Researcher: The target is a helix-turn-helix domain-containing protein from Ignisphaera.

Target sequence: MKSVLELGTRYVVPAVKREVVLGLMRRGFTGIEVAKLLGISPSLVSRYMNGERGAQIDLRRYGDVMGYIERLVDGIAGGQMDQYAIAREIDRMSMYFMAKKYLCSIHLRLEPYIDIARCSNCPELFRETIER

Starting minibinder: GIIRVKINLFGKEVEVIIDQKPKFPLGRINVKLKKGEKSIYLRIPASPELIKELEKENPDKEKLKKLLVKALEKFIKKNQ

Modelled complex:
């Protein structure tokens, strides 16, 4: 059985980062400004924008997730967050996605023998993120 | 200081909040749009006239409203 942390790193974290990048672009920040705000290269910002990174999950299907991401984007846009807070909230949102069992469909595709109705690993590991 | 003006934006009254202390490099300004409990931060292009008015200690609020409506309408239409 694959580690859920490996799956989160491969599929969830990049998807959350992509939505943060896109959210900042929609607020009018340039790619260079987004790169500075997030502490990443301008080329990586372009890869998120183009869907070369973080496009394997369409987070826009999850209204609760997108609501949280919009609040995170607004905090970044308002100058209210340092790099440590941004990194923390991206990880918190990624763990929330897993705690809600939103990742289970991908996990099942990768490991078809898993009974996702009986699996409680992500909720057991990350349930405290749901209470936010 | 903090500038607060109410404008009509596409038929809706919103409050625009701008902090004068940050400099306005590259002809862009940060604005907060507020309606009730909802708010959003935007970073928009601003005309030289808008920037010049924002740099005054006591900006003419009626002039600001007109310039902000133009800037925000242009931004929203182009970035939809």

The structures and binding effects here are model predictions, so experiments might show something different.

Binder Ile40 and Leu42 rest against target Arg27. Between them, Tyr41 hydrogen-bonds through its backbone to target Arg27 and Asp74, lies against Asp74, Ala77 and Gly78, and hydrogen-bonds to Gln80. Does Ile40Val+Tyr41Phe+Leu42Phe favour or disfavour complex formation?

Modeller: It is predicted to disfavour it, so the start remains the template, the design carried forward until another beats it. Phe42 still meets target Arg27, but Val40 only grazes it, and Phe41 loses the bonds to Arg27 and Gln80. These losses may outweigh a new salt bridge from binder Arg28 to target Glu33.

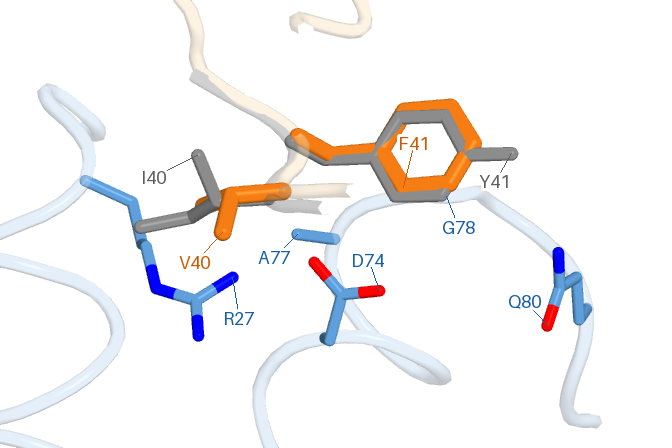
Tyr41Phe and Ile40Val, old side chains gray and new ones orange, with target Arg27, Asp74, Ala77, Gly78 and Gln80 in blue. These views use one predicted model apiece and draw its polar contacts as dashes; the text counts only contacts that most of the models share.

Researcher: Binder Ser39 brushes target Asp74. Is the Ser39Thr design a stronger or weaker binder than the template?

Modeller: A weaker one, as modelled, with no reliable placement on the target. This position may have little room for an extra methyl group.

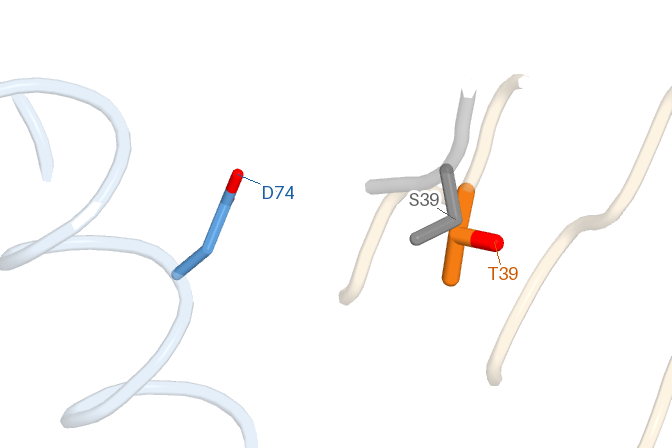
Ser39Thr with target Asp74.

Researcher: Binder Arg28 hydrogen-bonds to the backbone of target Gly28. Binder Ile40 contacts target Arg27, and binder Phe75 contacts both target residues. Is binding worse after Arg28Met+Ile40Met+Phe75Trp?

Modeller: Yes, predicted binding is worse. Met40 and Trp75 keep contact with target Arg27, but Met28 and Trp75 both lose Gly28. Methionine cannot donate arginine's hydrogen bond, which may be part of the cost.

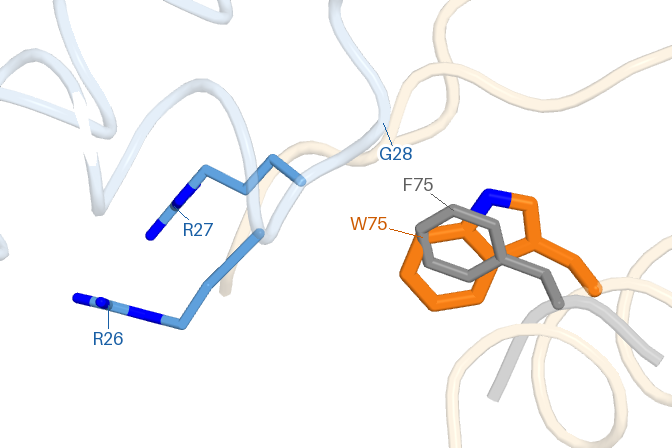
Phe75Trp with target Arg26, Arg27 and Gly28.

Researcher: Binder Arg43 pairs backbone to backbone with target Arg27, lies against Phe29 and Glu33, and forms a salt bridge with that glutamate. Ser39Tyr+Arg43Tyr replaces it and the serine near target Asp74. Is complex formation favoured or disfavoured?

Modeller: Strongly disfavoured in the prediction, and no dependable arrangement emerges. Losing the charge pair and adding bulk at 39 could both contribute.

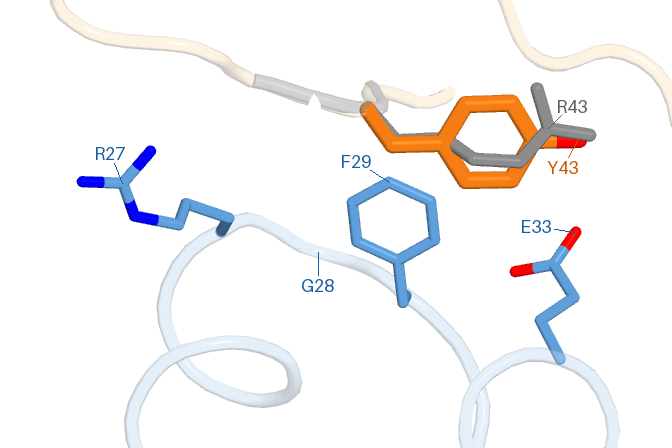
Arg43Tyr, laid onto the earlier design's pose, with target Arg27, Gly28, Phe29 and Glu33.

Researcher: Tyr41Lys+Arg43Tyr replaces the ring against target Ala77 and Gly78 and the partner of target Glu33. Stronger or weaker?

Modeller: Far weaker, by prediction, and its position on the target is uncertain. It probably gives up both ring packing and the salt bridge.

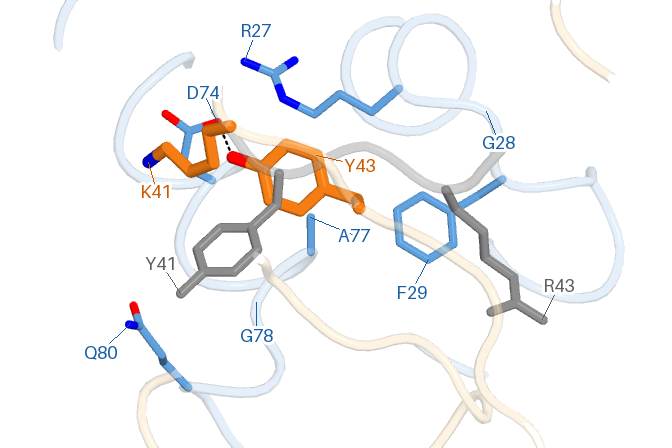
Arg43Tyr and Tyr41Lys with target Arg27, Gly28, Phe29, Asp74, Ala77, Gly78 and Gln80.

Researcher: Binder Leu42 leans on target Arg27. Is binding worse after Leu42Asp?

Modeller: Yes, it is computed to be much worse, with no trustworthy bound structure. An acid beside arginine looks attractive, but this site seems to need nonpolar packing, and aspartate also suits strands poorly.

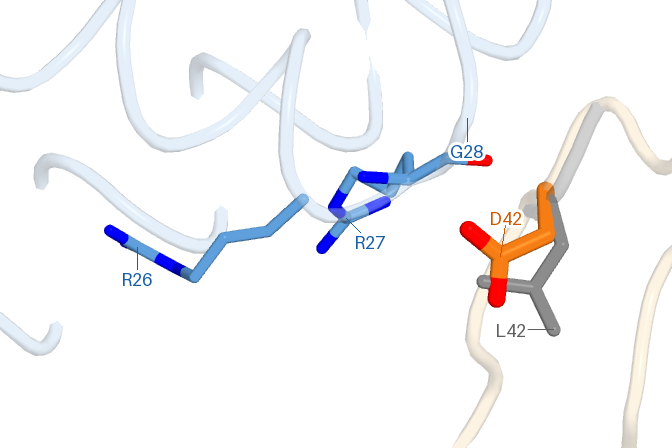
Leu42Asp, laid onto the earlier design's pose, with target Arg26, Arg27 and Gly28.

Researcher: Lys78, in the binder's second helix, has no lasting target contact. Does Lys78Arg favour or disfavour the complex?

Modeller: It is predicted to favour it, and this design becomes the template. Arg78 has no lasting contact either, so the contacts don't explain the gain.

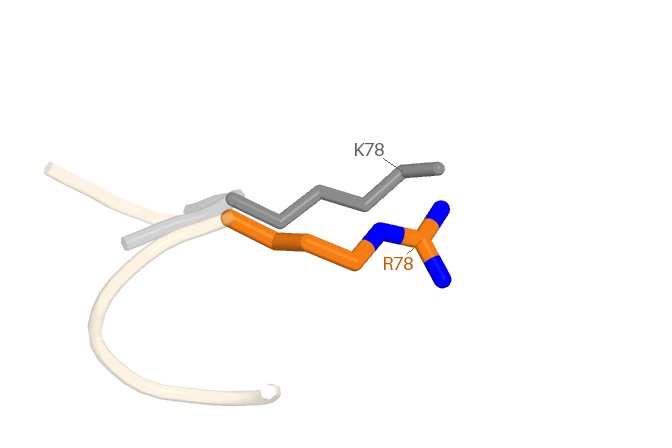
Lys78Arg, with no target residue close enough to draw.

Researcher: Binder Arg43 pairs with target Glu33, and binder Asn79 grazes target Arg26. Is Arg43Tyr+Asn79Pro stronger or weaker than the new template?

Modeller: Weaker, as modelled. Tyr43 keeps the backbone bond to target Arg27, contacts Gly28, Phe29 and Glu33, and hydrogen-bonds to Glu33. Pro79 makes no stable contact, while binder Asn30 and Arg78 gain bonds to the backbones of target Ala77 and Arg26, respectively. The lost salt bridge, or proline disturbing the helix, may outweigh these additions.

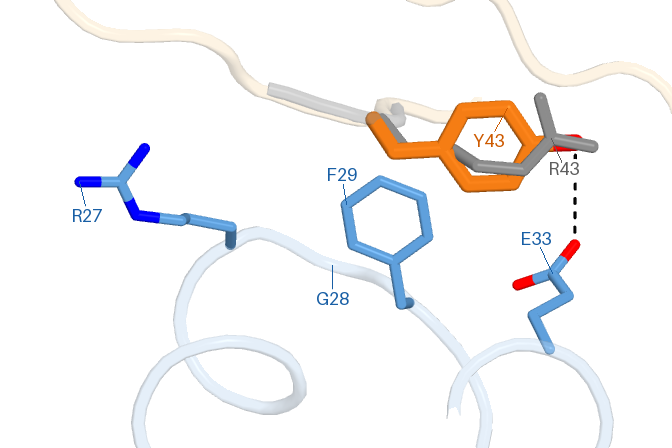
Arg43Tyr with target Arg27, Gly28, Phe29 and Glu33.

Researcher: Ser39Pro+Leu42Ile changes the residues brushing target Asp74 and resting on Arg27. Is binding worse?

Modeller: Yes, far worse in the prediction, with no settled placement. Proline removes a backbone hydrogen-bond donor and may distort the binding strand.

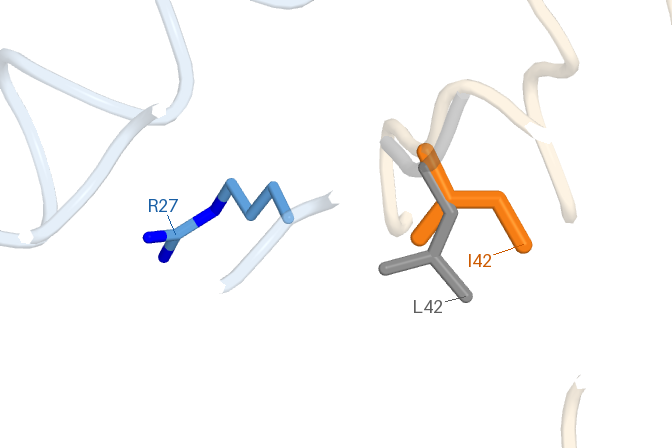
Leu42Ile with target Arg27.

Researcher: Ile40Asn+Leu42Ile changes two side chains lying against target Arg27. Is complex formation favoured or disfavoured?

Modeller: Disfavoured, as computed. Ile42 keeps its contact, but Asn40 only skims target Arg27 and Asp74, suggesting lost nonpolar packing. Since Ile42 can sit in a complex here, proline is the likelier cause of the previous design's larger drop.

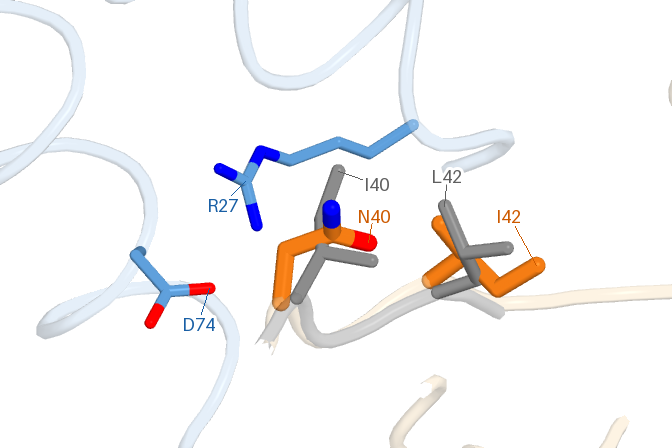
Ile40Asn and Leu42Ile with target Arg27 and Asp74.

Researcher: Binder Tyr41 covers target Asp74, Ala77 and Gly78, and binder Phe75 covers target Arg27 and Gly28. Is Tyr41Arg+Phe75Met stronger or weaker?

Modeller: It is expected to be much weaker, and its bound position is unresolved. Flexible chains may substitute poorly for flat rings against small residues, though the two effects can't be separated.

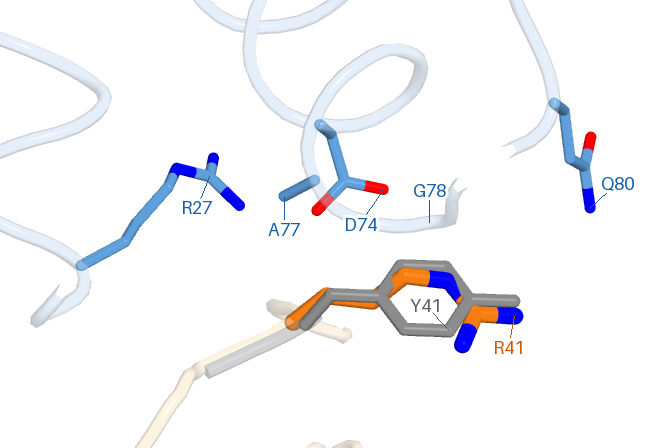
Tyr41Arg with target Arg27, Asp74, Ala77, Gly78 and Gln80.

Researcher: Arg28Thr+Ser39Tyr+Phe75Met alters the arginine and ring that meet target Gly28, plus the serine near Asp74. Is binding worse?

Modeller: Yes, predicted binding falls sharply, leaving no convincing complex. Threonine may be too short to reach the target backbone, and tyrosine may crowd position 39.

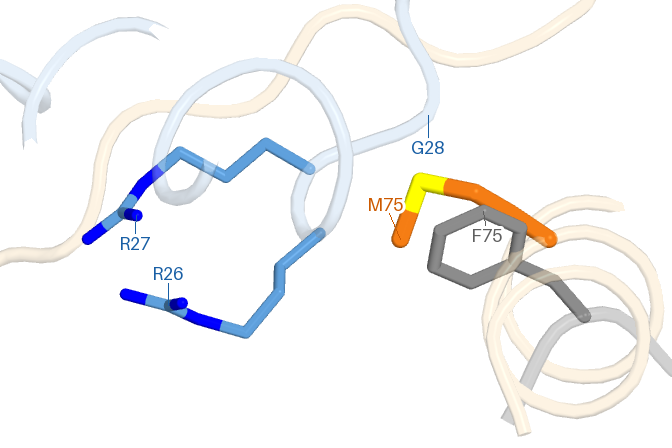
Phe75Met with target Arg26, Arg27 and Gly28.

Researcher: Leu42Met+Arg43Lys replaces the leucine on target Arg27 and the arginine on Phe29 and Glu33. Is the complex favoured or disfavoured?

Modeller: Heavily disfavoured in the model, with no clear docking position. Keeping nonpolar character and charge is apparently not enough; leucine's shape or arginine's broad guanidinium group may matter.

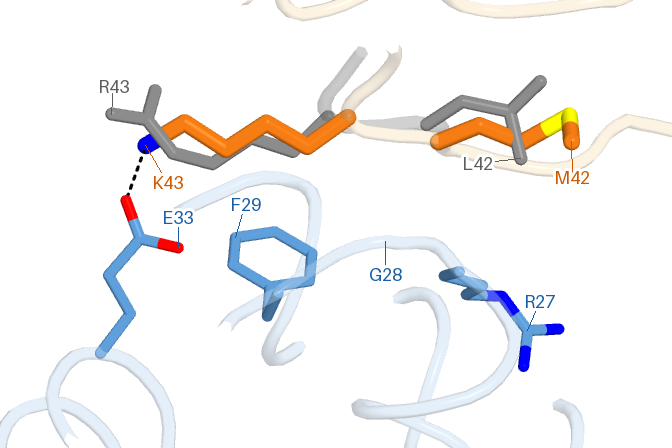
Arg43Lys and Leu42Met with target Arg27, Gly28, Phe29 and Glu33.

Researcher: Arg28Thr+Ser39His+Arg43Ile changes residues touching target Gly28, Asp74 and Glu33, respectively. Stronger or weaker?

Modeller: Far weaker, as predicted, and it cannot be placed reliably. Removing both arginines plausibly leaves the region around target Glu33 without polar partners.

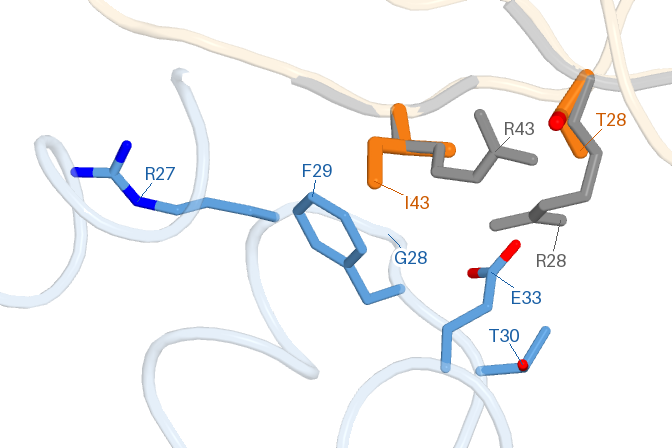
Arg43Ile and Arg28Thr, laid onto the earlier design's pose, with target Arg27, Gly28, Phe29, Thr30 and Glu33.

Researcher: Phe24, in a binder loop, has no consistent target contact. Is binding worse after Phe24Asn?

Modeller: Yes, modelled binding is worse. Asn24 lightly touches target Glu33, which doesn't explain the loss. Perhaps the ring supports the binder's own loop.

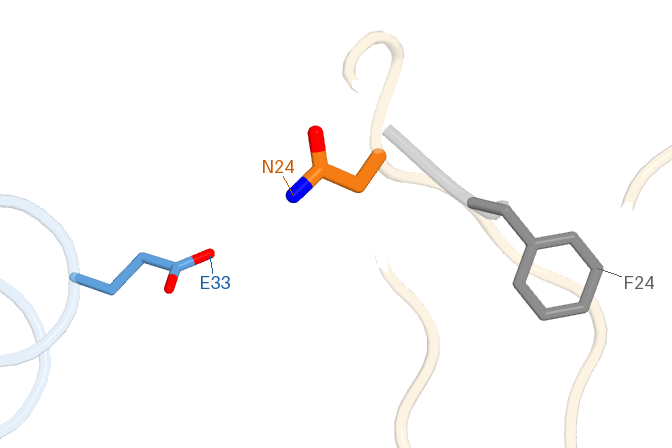
Phe24Asn with target Glu33.

Researcher: Binder Lys6, Asn30 and Pro45 sit on the first, third and fourth strands, none in stable contact with the target. Does Lys6Arg+Asn30Thr+Pro45Ala favour or disfavour the complex?

Modeller: The prediction favours it, and all three join the template. Arg6 and Ala45 make no stable contact, binder Thr30 grazes target Phe29 and Ala77, and binder Arg43 now also rests on target Gly28. The sheet may sit more snugly, but no single mutation can be credited.

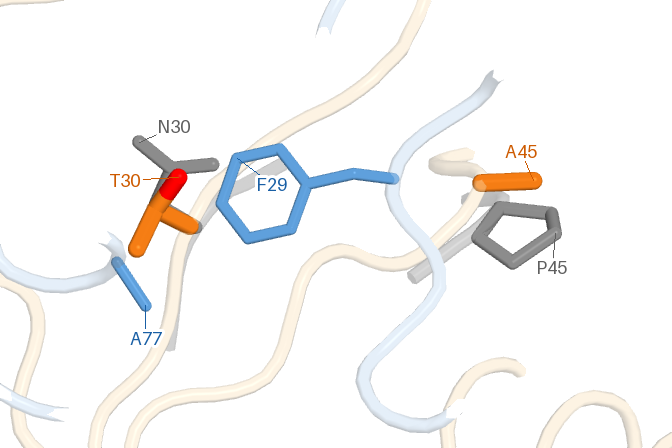
Asn30Thr and Pro45Ala with target Phe29 and Ala77.

Researcher: Binder loop residues Pro22 and Leu26 lack lasting target contacts. Is Pro22Lys+Leu26Gly stronger or weaker than this template?

Modeller: Stronger, as computed, so both are kept. Lys22 hydrogen-bonds to the backbone of target Gly78, while Gly26 makes no lasting contact. The new bond, a more flexible loop, or both may help.

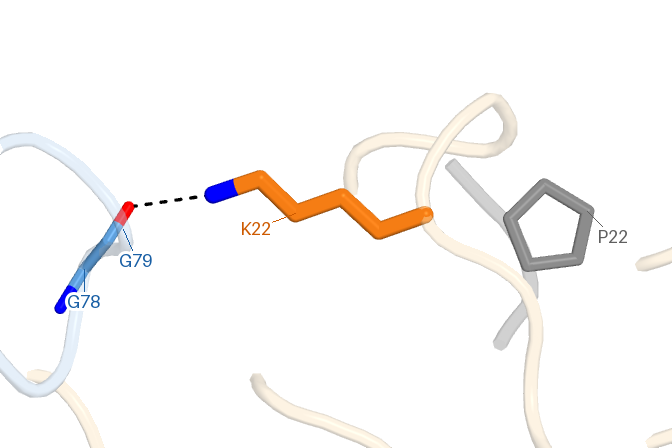
Pro22Lys, with the old binder laid onto the new pose, beside target Gly78 and Gly79.

Researcher: Which design is best overall?

Modeller: The one carrying Lys6Arg+Pro22Lys+Leu26Gly+Asn30Thr+Pro45Ala+Lys78Arg. It is predicted to bind far better than the start, with a confidently modelled interface.

Final sequence: GIIRVRINLFGKEVEVIIDQKKKFPGGRITVKLKKGEKSIYLRIAASPELIKELEKENPDKEKLKKLLVKALEKFIKRNQ

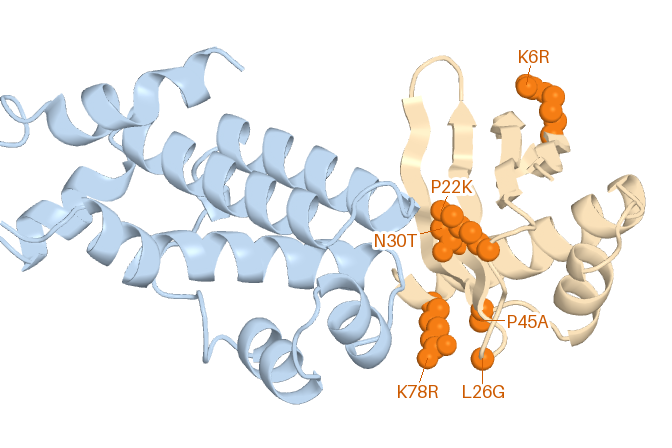
The final complex, target pale blue and binder pale orange, with side chains that differ from the start as orange spheres.

Researcher: What does this target want from a binder?

Modeller: The predictions favour a strand whose backbone bonds to target Arg27 and Asp74, with nonpolar binder Ile40, Leu42 and Phe75 gathered around target Arg27. They favour tyrosine at 41, covering target Ala77 and Gly78 and bonding to Gln80. They also favour arginines at 28 and 43, which both form salt bridges with target Glu33 in the final design. Most of these preferences are inferred from combined mutations.

They argue against an acid at 42, replacing Ser39 or Phe24, and even similar-looking swaps in the core of the interface. Every predicted gain comes from keeping that core and changing positions with no stable target contact beforehand, such as 22, where lysine reaches the target backbone.